Target, the cell division protein BolA from Gammaproteobacteria: MNKPEIAPIDHADITQRIVEQLPGAEVDVEGEDCNATVTVISDRFEGLASVKRQQMVLAGFADVLASGRLHALSVKPYTLAEWNERHTNLVQISL

Starting antibody Fv: VH: QVQLQQSGPGLVKPSGTLSLTCAVSGATINIYDYLSWVRQSPGRGLEWIGGINLLGNANYSPSLKSRVTMSVDQPKNQFSLHLTSVTAADTAVYYCARRRITRDYWGQGTLVTVSS VL: DIQLTQSPSSLSVSVGDRVTITCRASQAIEDLLAWYQQKPGKAPKLLLYAASSLKSGVPSRFSGSGSGTDFTLTISSLQPEDFATYYCQHDSYLWFFGGGTKVEIK

Computed backbone of the complex, before any changes:
Amino acid sequence: MNKPEIAPIDHADITQRIVEQLPGAEVDVEGEDCNATVTVISDRFEGLASVKRQQMVLAGFADVLASGRLHALSVKPYTLAEWNERHTNLVQISL
Amino acid sequence: QVQLQQSGPGLVKPSGTLSLTCAVSGATINIYDYLSWVRQSPGRGLEWIGGINLLGNANYSPSLKSRVTMSVDQPKNQFSLHLTSVTAADTAVYYCARRRITRDYWGQGTLVTVSS
Amino acid sequence: DIQLTQSPSSLSVSVGDRVTITCRASQAIEDLLAWYQQKPGKAPKLLLYAASSLKSGVPSRFSGSGSGTDFTLTISSLQPEDFATYYCQHDSYLWFFGGGTKVEIK
Repeated sequence: MNKPEIAPIDHADITQRIVEQLPGAEVDVEGEDCNATVTVISDRFEGLASVKRQQMVLAGFADVLASGRLHALSVKPYTLAEWNERHTNLVQISL
Repeated sequence: QVQLQQSGPGLVKPSGTLSLTCAVSGATINIYDYLSWVRQSPGRGLEWIGGINLLGNANYSPSLKSRVTMSVDQPKNQFSLHLTSVTAADTAVYYCARRRITRDYWGQGTLVTVSS
Repeated sequence: DIQLTQSPSSLSVSVGDRVTITCRASQAIEDLLAWYQQKPGKAPKLLLYAASSLKSGVPSRFSGSGSGTDFTLTISSLQPEDFATYYCQHDSYLWFFGGGTKVEIK
């Protein structure tokens, strides 16, 4: 376990940055040290391809990626409907 | 810190109803939570009973669904299991569980014995 | 309904051994597969989700692989605290569990 002089980004800061980019998002952070995986639920992803969704999340992390406070961020992006269909068996009625 | 505290009787007569409640502290149940009950007979594996959320239908294990109901009491921040017409085969340790995305929390377990 | 078949059902192993446990789903389930560890008298503990993603605080000697129907949990060098029963779980709205794999000291 290497401990550079620069402290790893904490999970609360990761969450805060994502919510600033995607207000109202539900965010879950896992990982150790400078590596993290985030699951992000936001309806702002509607109609967007996975790569665009990941870019939207990563946009808020350029400084910490450059400084080494974060080495890698894996992003699992969902809309609420996508999440619910797989994990809670909810069908959202279209208006 | 999130905790799940189970309550309910540990002894139920055959043909009666098993009833358990799981109280959540340290977090409020919301639309992102999936709330499950799982049981484990002595010396056996885990058996999922059912799951429920605030916004939708309960999902029940096909082998149990004719006898099981679940509910959420959002004002009390609790969810409950009812299993009817119990027999000795329903003797098990019962766990409640809360999954919010990858955040996984389990109750302490309640041994329920079905006996005269 | 999805059935999960774990193998083996038990292992007798020594500290330092590499442990491999497999889980086969009766239908393709994408990466919706979790792994749990359970010690006697305790609730199950989630180790991995989405087939290969480690929960925070889970040691890096644990790894998962697979997608579709065939999944593997690996412990690269078993430690004394790893003696437990392991379950795979279809991690969707139907939480079907595998039959479990008991990892015991040789």

The site spans an acidic strand bearing Glu26, Asp28, Glu30 and Glu32, nearby strand residues Thr39, Ile41 and Lys76, and a helical stretch presenting Leu80, Trp83, Arg86, His87 and Thr88. Asn89 and Leu90 follow in a loop. In the starting design, CDR-H3 and CDR-L2 face the acidic strand, while the other binder loops reach the helix and the loop beyond it.

All structures and outcomes here are computed, so every effect on binding is a prediction, not a measurement. Binder residues carry H: or L: for the heavy or light chain, numbered sequentially along each, and target residues have no prefix. Each mutant is compared with its parent, the best design at that point.

## Mutant 1

H:Tyr34→Met replaces a ring resting against Thr88, and H:Thr102→Ile replaces a CDR-H3 residue hydrogen-bonded to Asp28 and Glu30. The mutant is a much poorer predicted binder, with no reliable placement on the target. Isoleucine has no hydroxyl to offer the carboxylates, which may matter, though the lost ring could also contribute.

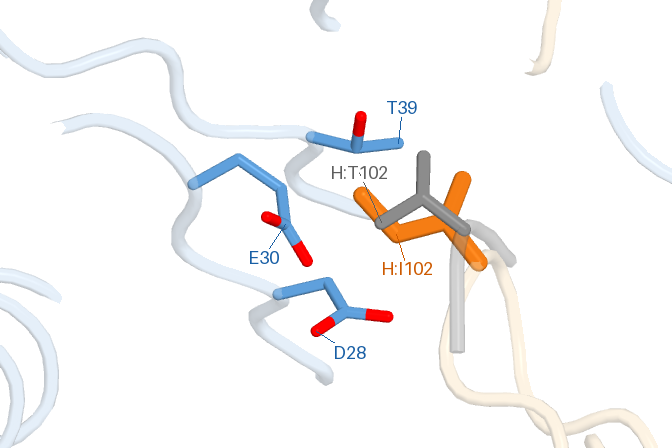
H:Thr102→Ile beside Asp28, Glu30 and Thr39, with the old side chain gray, the new one orange and target residues blue. Each close-up shows one of several predicted models, with close polar atoms joined by dashes; the text counts only contacts that most of the models share.

## Mutant 2

H:Thr102→Val alters the same partner of Asp28 and Glu30, while L:Tyr93→Glu changes a CDR-L3 residue lying against His87, Thr88 and Asn89. The result is a far poorer predicted binder whose pose is uncertain. Valine keeps threonine's shape without its hydroxyl, again suggesting a need for hydrogen bonding, but the added negative charge cannot be ruled out.

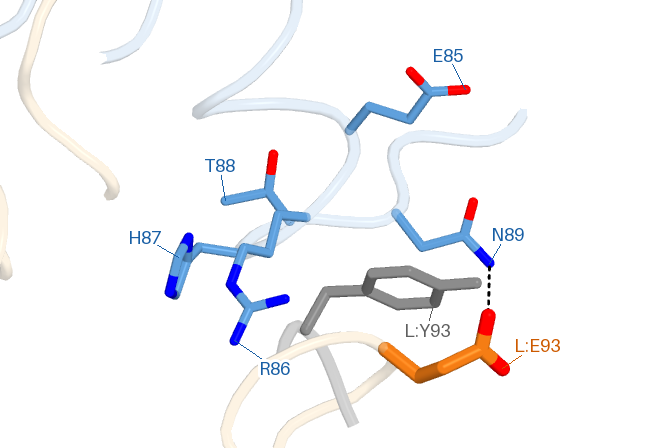
L:Tyr93→Glu with the target stretch from Glu85 to Asn89.

## Mutant 3

H:Arg103→Lys changes a CDR-H3 residue that forms salt bridges with Glu26 and Asp28. This single mutation gives a much better predicted binder, which becomes the parent.

Lysine bridges Asp28 and Glu30 instead and hydrogen-bonds to the Val29 backbone. Next door, H:Thr102 trades its backbone hydrogen bond to Asp28 for packing. The positive charge is unchanged, so the gain probably comes from geometry, with the compact ammonium group fitting among these oxygens better than a broad guanidinium.

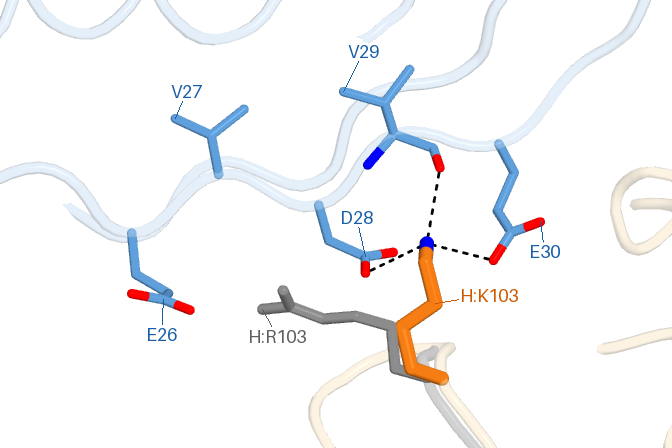
H:Arg103→Lys along the target strand from Glu26 to Glu30.

## Mutant 4

H:Arg100→Leu changes a residue now only grazing Glu26 and Asp28, and H:Ile101→Thr changes one nestled against Asp28, Thr39, Ile41 and Trp83. Together they make a much poorer predicted binder, without a dependable model of the complex. A smaller, polar residue may cover Ile41 and Trp83 badly, and removing a positive charge near the acidic strand may add to the cost.

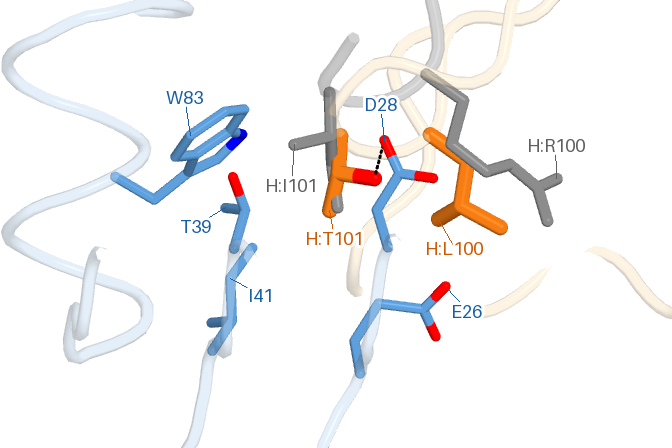
H:Ile101→Thr and H:Arg100→Leu with Glu26, Asp28, Thr39, Ile41 and Trp83.

## Mutant 5

H:Ile101→Tyr enlarges the residue against Thr39, Ile41 and Trp83, and L:Ser53→Tyr enlarges one just within reach of Lys76. This is a far poorer predicted binder, and its contacts cannot be read with confidence. Crowding by either ring is a plausible cause.

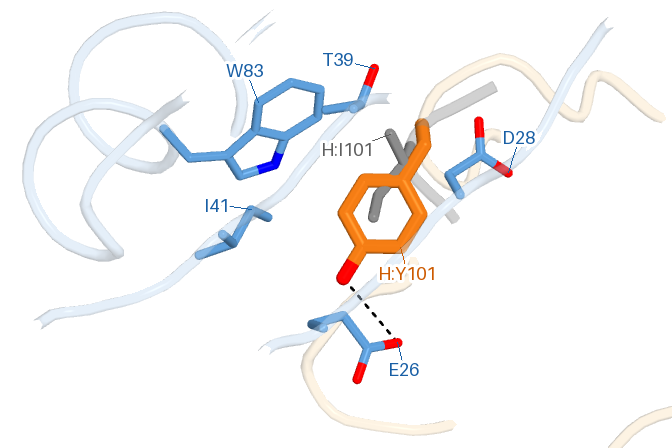
H:Ile101→Tyr among Glu26, Asp28, Thr39, Ile41 and Trp83.

## Mutant 6

H:Thr102→Phe puts a ring in place of the hydroxyl-bearing partner of Asp28 and Glu30. L:Ala50→Gln lengthens a side chain at the fringe of Lys76. The pair yields a much poorer predicted binder with no settled pose. Nonpolar residues seem ill suited to H:102, although each one tried comes with another mutation.

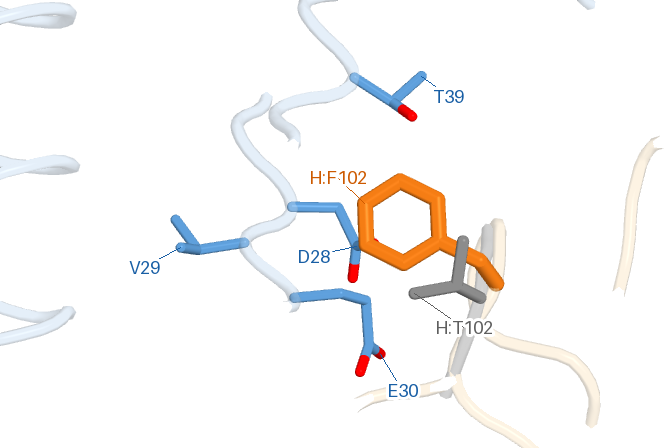
H:Thr102→Phe laid onto the parent's pose, near Asp28, Val29, Glu30 and Thr39.

## Mutant 7

L:Asp31→Glu extends a salt-bridge partner of Arg86, and L:Tyr49→Asn shrinks a framework residue lying against Glu30. The mutant is a poorer predicted binder. Neither new residue holds a steady target contact, and H:Thr102 loses its packing with Glu30. Asparagine is probably too short, while glutamate may place the same charge less well.

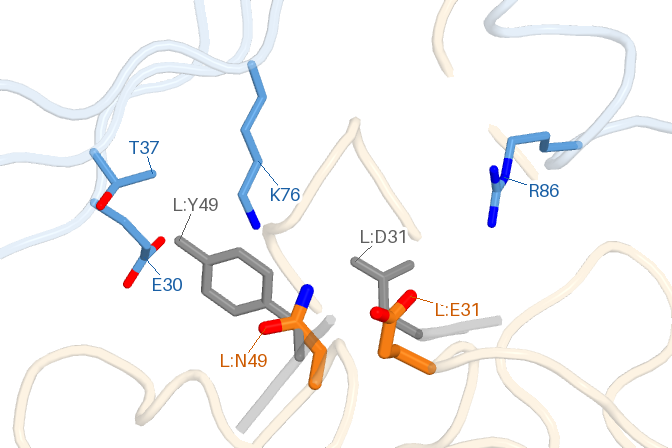
L:Tyr49→Asn and L:Asp31→Glu with Glu30, Thr37, Lys76 and Arg86.

## Mutant 8

H:Tyr32→Trp enlarges a CDR-H1 ring that contacts Glu26, Ile41 and Leu80, while L:Leu32→Thr changes a residue skimming Arg86 and His87. What results is a poorer predicted binder.

Tryptophan keeps those neighbors, reaches Trp83 and hydrogen-bonds to Glu26, and threonine stays peripheral. Elsewhere, L:Asp91 gains a backbone hydrogen bond to His87, and H:Asn53 loses its packing with Thr88. These contacts do not readily explain the decline.

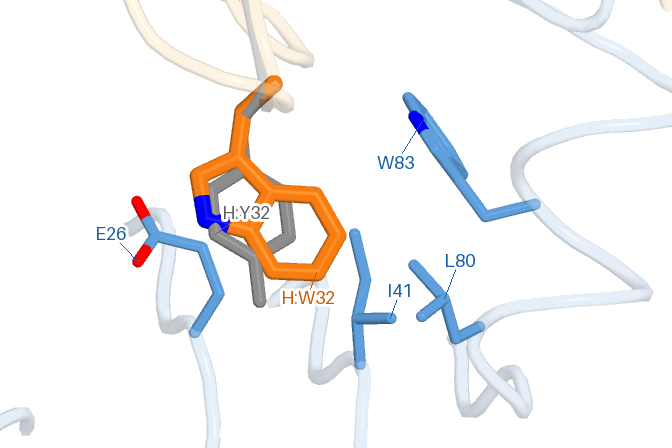
H:Tyr32→Trp beside Glu26, Ile41, Leu80 and Trp83.

## Mutant 9

H:Asn53→Asp puts a charge on a CDR-H2 residue touching Thr88. H:Lys103→Arg restores arginine where lysine engages Asp28, Val29 and Glu30. This mutant is a poorer predicted binder than its parent.

The pose shifts, aspartate finds no lasting contact, and arginine bridges only Asp28. The bond from H:Asn59 to Asn89 and the packing of H:Thr102 with Glu30 also go. Given mutant 3, the reversion is a likely contributor.

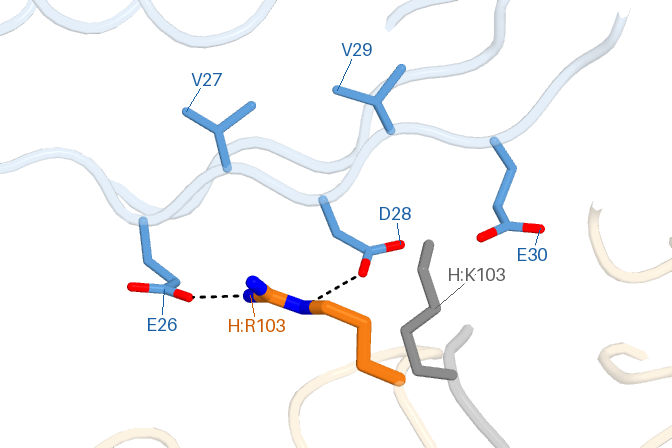
H:Lys103→Arg along the target strand from Glu26 to Glu30.

## Mutant 10

H:Arg100→His changes the marginal neighbor of Glu26 and Asp28, and L:Tyr93→Gln replaces the ring against His87, Thr88 and Asn89. The combination is a better predicted binder, and both mutations carry forward.

Histidine hydrogen-bonds to Glu26, while glutamine touches Asn89 and bonds backbone to backbone with His87. H:Thr102 regains its backbone bond to Asp28 but loses packing with Glu30, and the contacts of H:Asn53 with Thr88 and H:Asn59 with Asn89 lapse. The new bonds may outweigh these losses, but neither mutation can be credited alone.

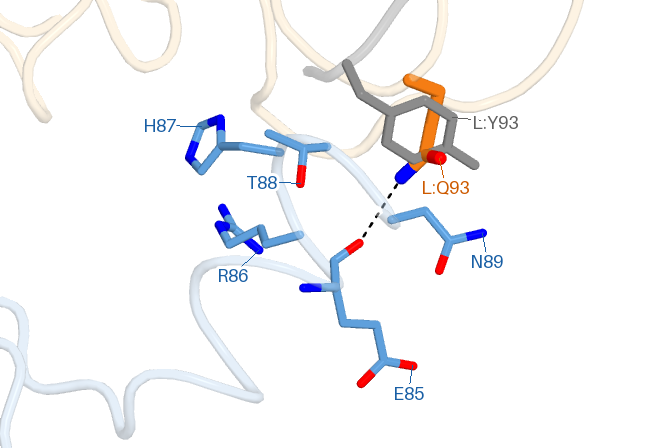
L:Tyr93→Gln with the target stretch from Glu85 to Asn89.

## Mutant 11

L:Ser53→His enlarges a residue at the edge of Lys76, and L:Asp91→Tyr changes one whose backbone bonds to His87. A much poorer predicted binder results.

Histidine hydrogen-bonds to Glu30 and Lys76, and tyrosine leans on His87, but the pose moves. Glu30 loses its salt bridge with H:Lys103, its packing with L:Tyr49 and a hydrogen bond from L:Ser56. The new contacts probably fail to repay the disruption of that network.

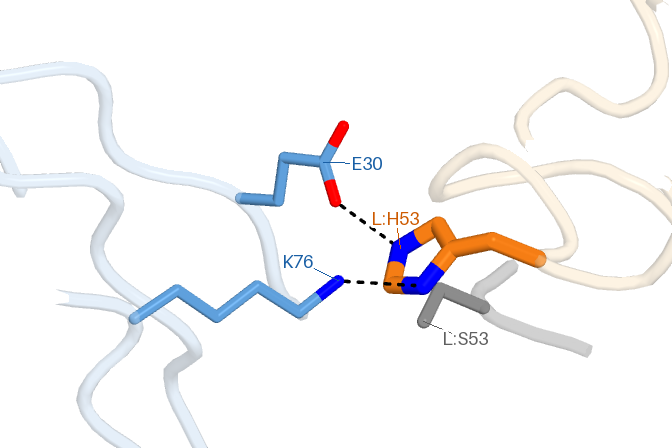
L:Ser53→His near Glu30 and Lys76.

## Mutant 12

H:Ile31→Met changes a CDR-H1 residue that scarcely reaches Leu80. L:Gln93→Ile changes the residue touching Asn89 and bonded to the His87 backbone. The mutant is a better predicted binder and takes over as parent.

Methionine settles against Leu80. Isoleucine contacts Arg86, His87 and Asn89, its backbone now bonding to that of Arg86. H:Asn53 gains bonds to the Thr88 and Asn89 backbones, and H:Leu55 meets Leu90. In exchange, H:Tyr32 leaves Leu80, H:His100 loses its Glu26 bond, and H:Thr102 loses packing with Asp28. A closer fit along the helix and loop may explain the joint gain.

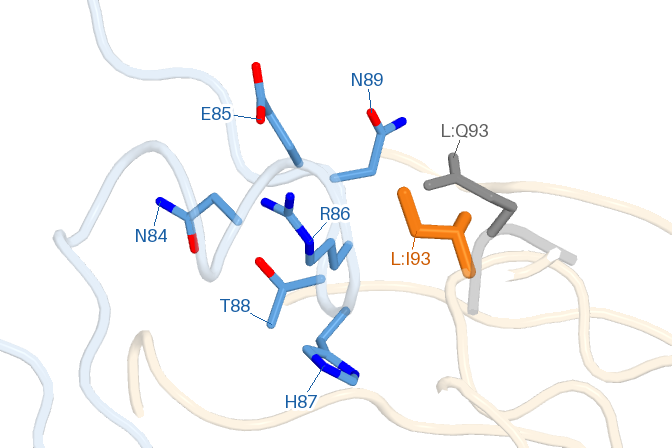
L:Gln93→Ile with the target stretch from Asn84 to Asn89.

## Mutant 13

H:Asp33→Asn and L:Leu54→Tyr alter residues that only brush Thr88 and Glu30, respectively. The mutant is a comparable predicted binder, and the parent stays. Both new residues remain peripheral, which likely explains the tolerance. H:His100 recovers its bond to Glu26 without evident benefit.

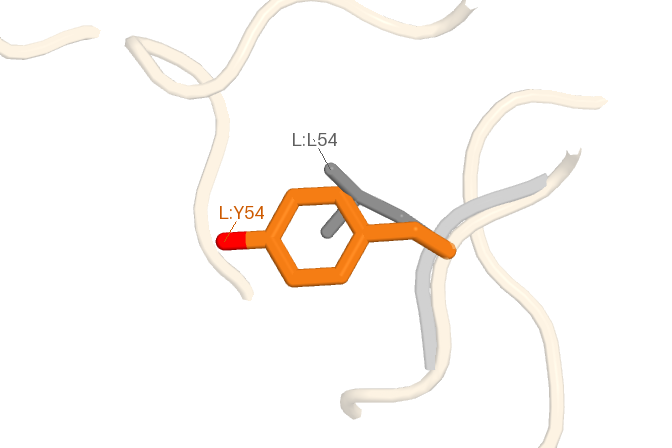
L:Leu54→Tyr, with no target residue near enough to be drawn.

## Mutant 14

H:Tyr32→Ser removes the ring against Glu26 and Ile41, and H:Leu55→Phe enlarges the neighbor of Leu90. This makes a far poorer predicted binder that cannot be placed reliably. Serine may leave Ile41 uncovered, or phenylalanine may crowd Leu90.

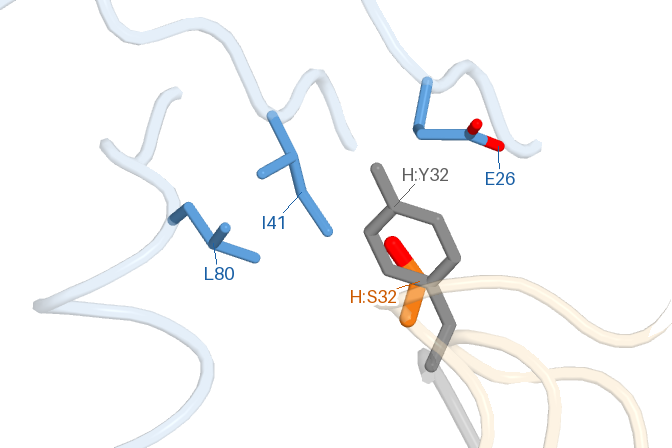
H:Tyr32→Ser beside Glu26, Ile41 and Leu80.

## Mutant 15

L:Tyr49→Leu replaces the framework ring that now contacts both Glu30 and Lys76. On its own, it produces a poorer predicted binder. Leucine keeps no stable target contact, although H:Thr102 gains packing with Asp28 and L:Asp31 bridges to Lys76. As with asparagine in mutant 7, the shorter side chain seems to lack tyrosine's reach.

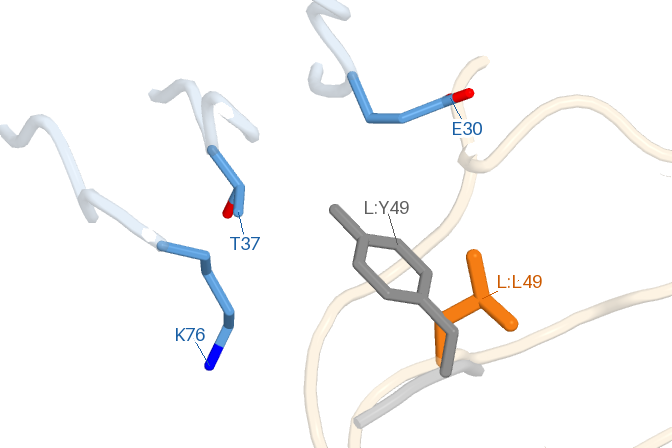
L:Tyr49→Leu near Glu30, Thr37 and Lys76.

## Mutant 16

H:Met31→Pro changes the residue against Leu80, and H:Lys103→Arg changes the partner of Asp28, Val29 and Glu30. The mutant is a much poorer predicted binder, with an unresolved pose. Arginine presumably forfeits the fit of lysine, and proline may also distort CDR-H1.

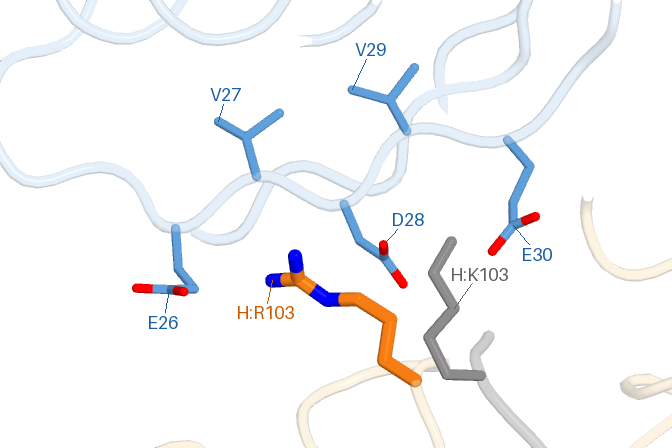
H:Lys103→Arg with target residues Glu26 through Glu30.

## Mutant 17

H:Tyr32→Phe removes only the hydroxyl from the ring against Glu26 and Ile41. It gives a much poorer predicted binder with no trustworthy pose. The parent shows only packing here, so its contacts do not explain so large a loss. A polar group near Glu26 may help, which would fit the milder decline of the tryptophan mutant.

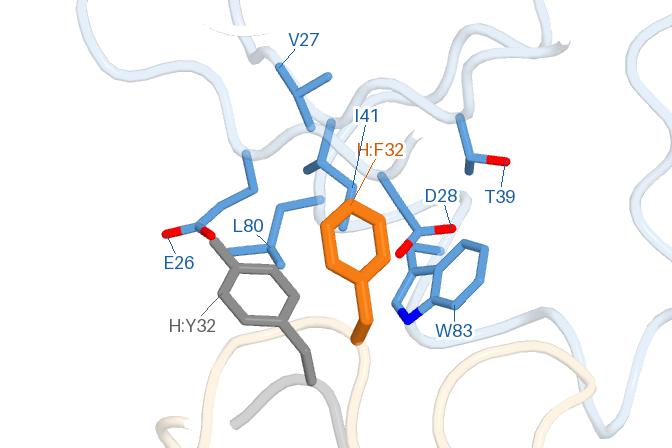
H:Tyr32→Phe with nearby Glu26, Asp28, Thr39, Ile41, Leu80 and Trp83.

## What the predictions favor

The best design overall is mutant 12: VH: QVQLQQSGPGLVKPSGTLSLTCAVSGATINMYDYLSWVRQSPGRGLEWIGGINLLGNANYSPSLKSRVTMSVDQPKNQFSLHLTSVTAADTAVYYCARRHITKDYWGQGTLVTVSS VL: DIQLTQSPSSLSVSVGDRVTITCRASQAIEDLLAWYQQKPGKAPKLLLYAASSLKSGVPSRFSGSGSGTDFTLTISSLQPEDFATYYCQHDSILWFFGGGTKVEIK

It carries H:Ile31→Met, H:Arg100→His, H:Arg103→Lys and L:Tyr93→Ile. It is a much better predicted binder than the starting design, with a confidently modeled interface.

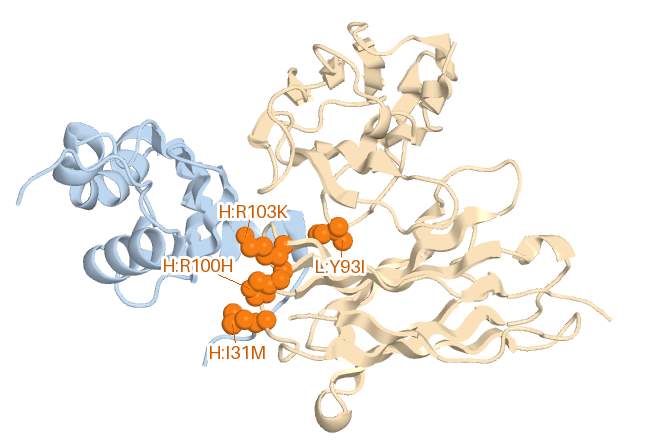
The final complex, with the target pale blue, the binder pale orange and side chains that differ from the start as orange spheres.

Along the acidic strand, the predictions favor compact hydrogen-bond donors and well-placed positive charge. Lysine at H:103, engaging Asp28, Glu30 and the Val29 backbone, is the only gain traced to a single mutation. H:Thr102 supplies a small hydroxyl beside it, and L:Lys55 and L:Ser56 also engage Glu30. Single mutations support keeping tyrosine at both L:49 and H:32, and H:Ile101 appears suited in size and hydrophobicity to Thr39, Ile41 and Trp83.

Along the helix and loop, the favored design uses aliphatic side chains: H:Met31 on Leu80, H:Leu55 on Leu90, and L:Ile93 on Arg86, His87 and Asn89. Hydrogen bonds to the target backbone and a salt bridge from L:Glu30 to Arg86 support them. These preferences rest on paired mutations and are less certain.

The predictions argue against arginine at H:103, phenylalanine at H:32 and shorter side chains at L:49. More tentatively, they disfavor nonpolar residues at H:102, threonine or tyrosine at H:101, and added bulk that disturbs the network around Glu30.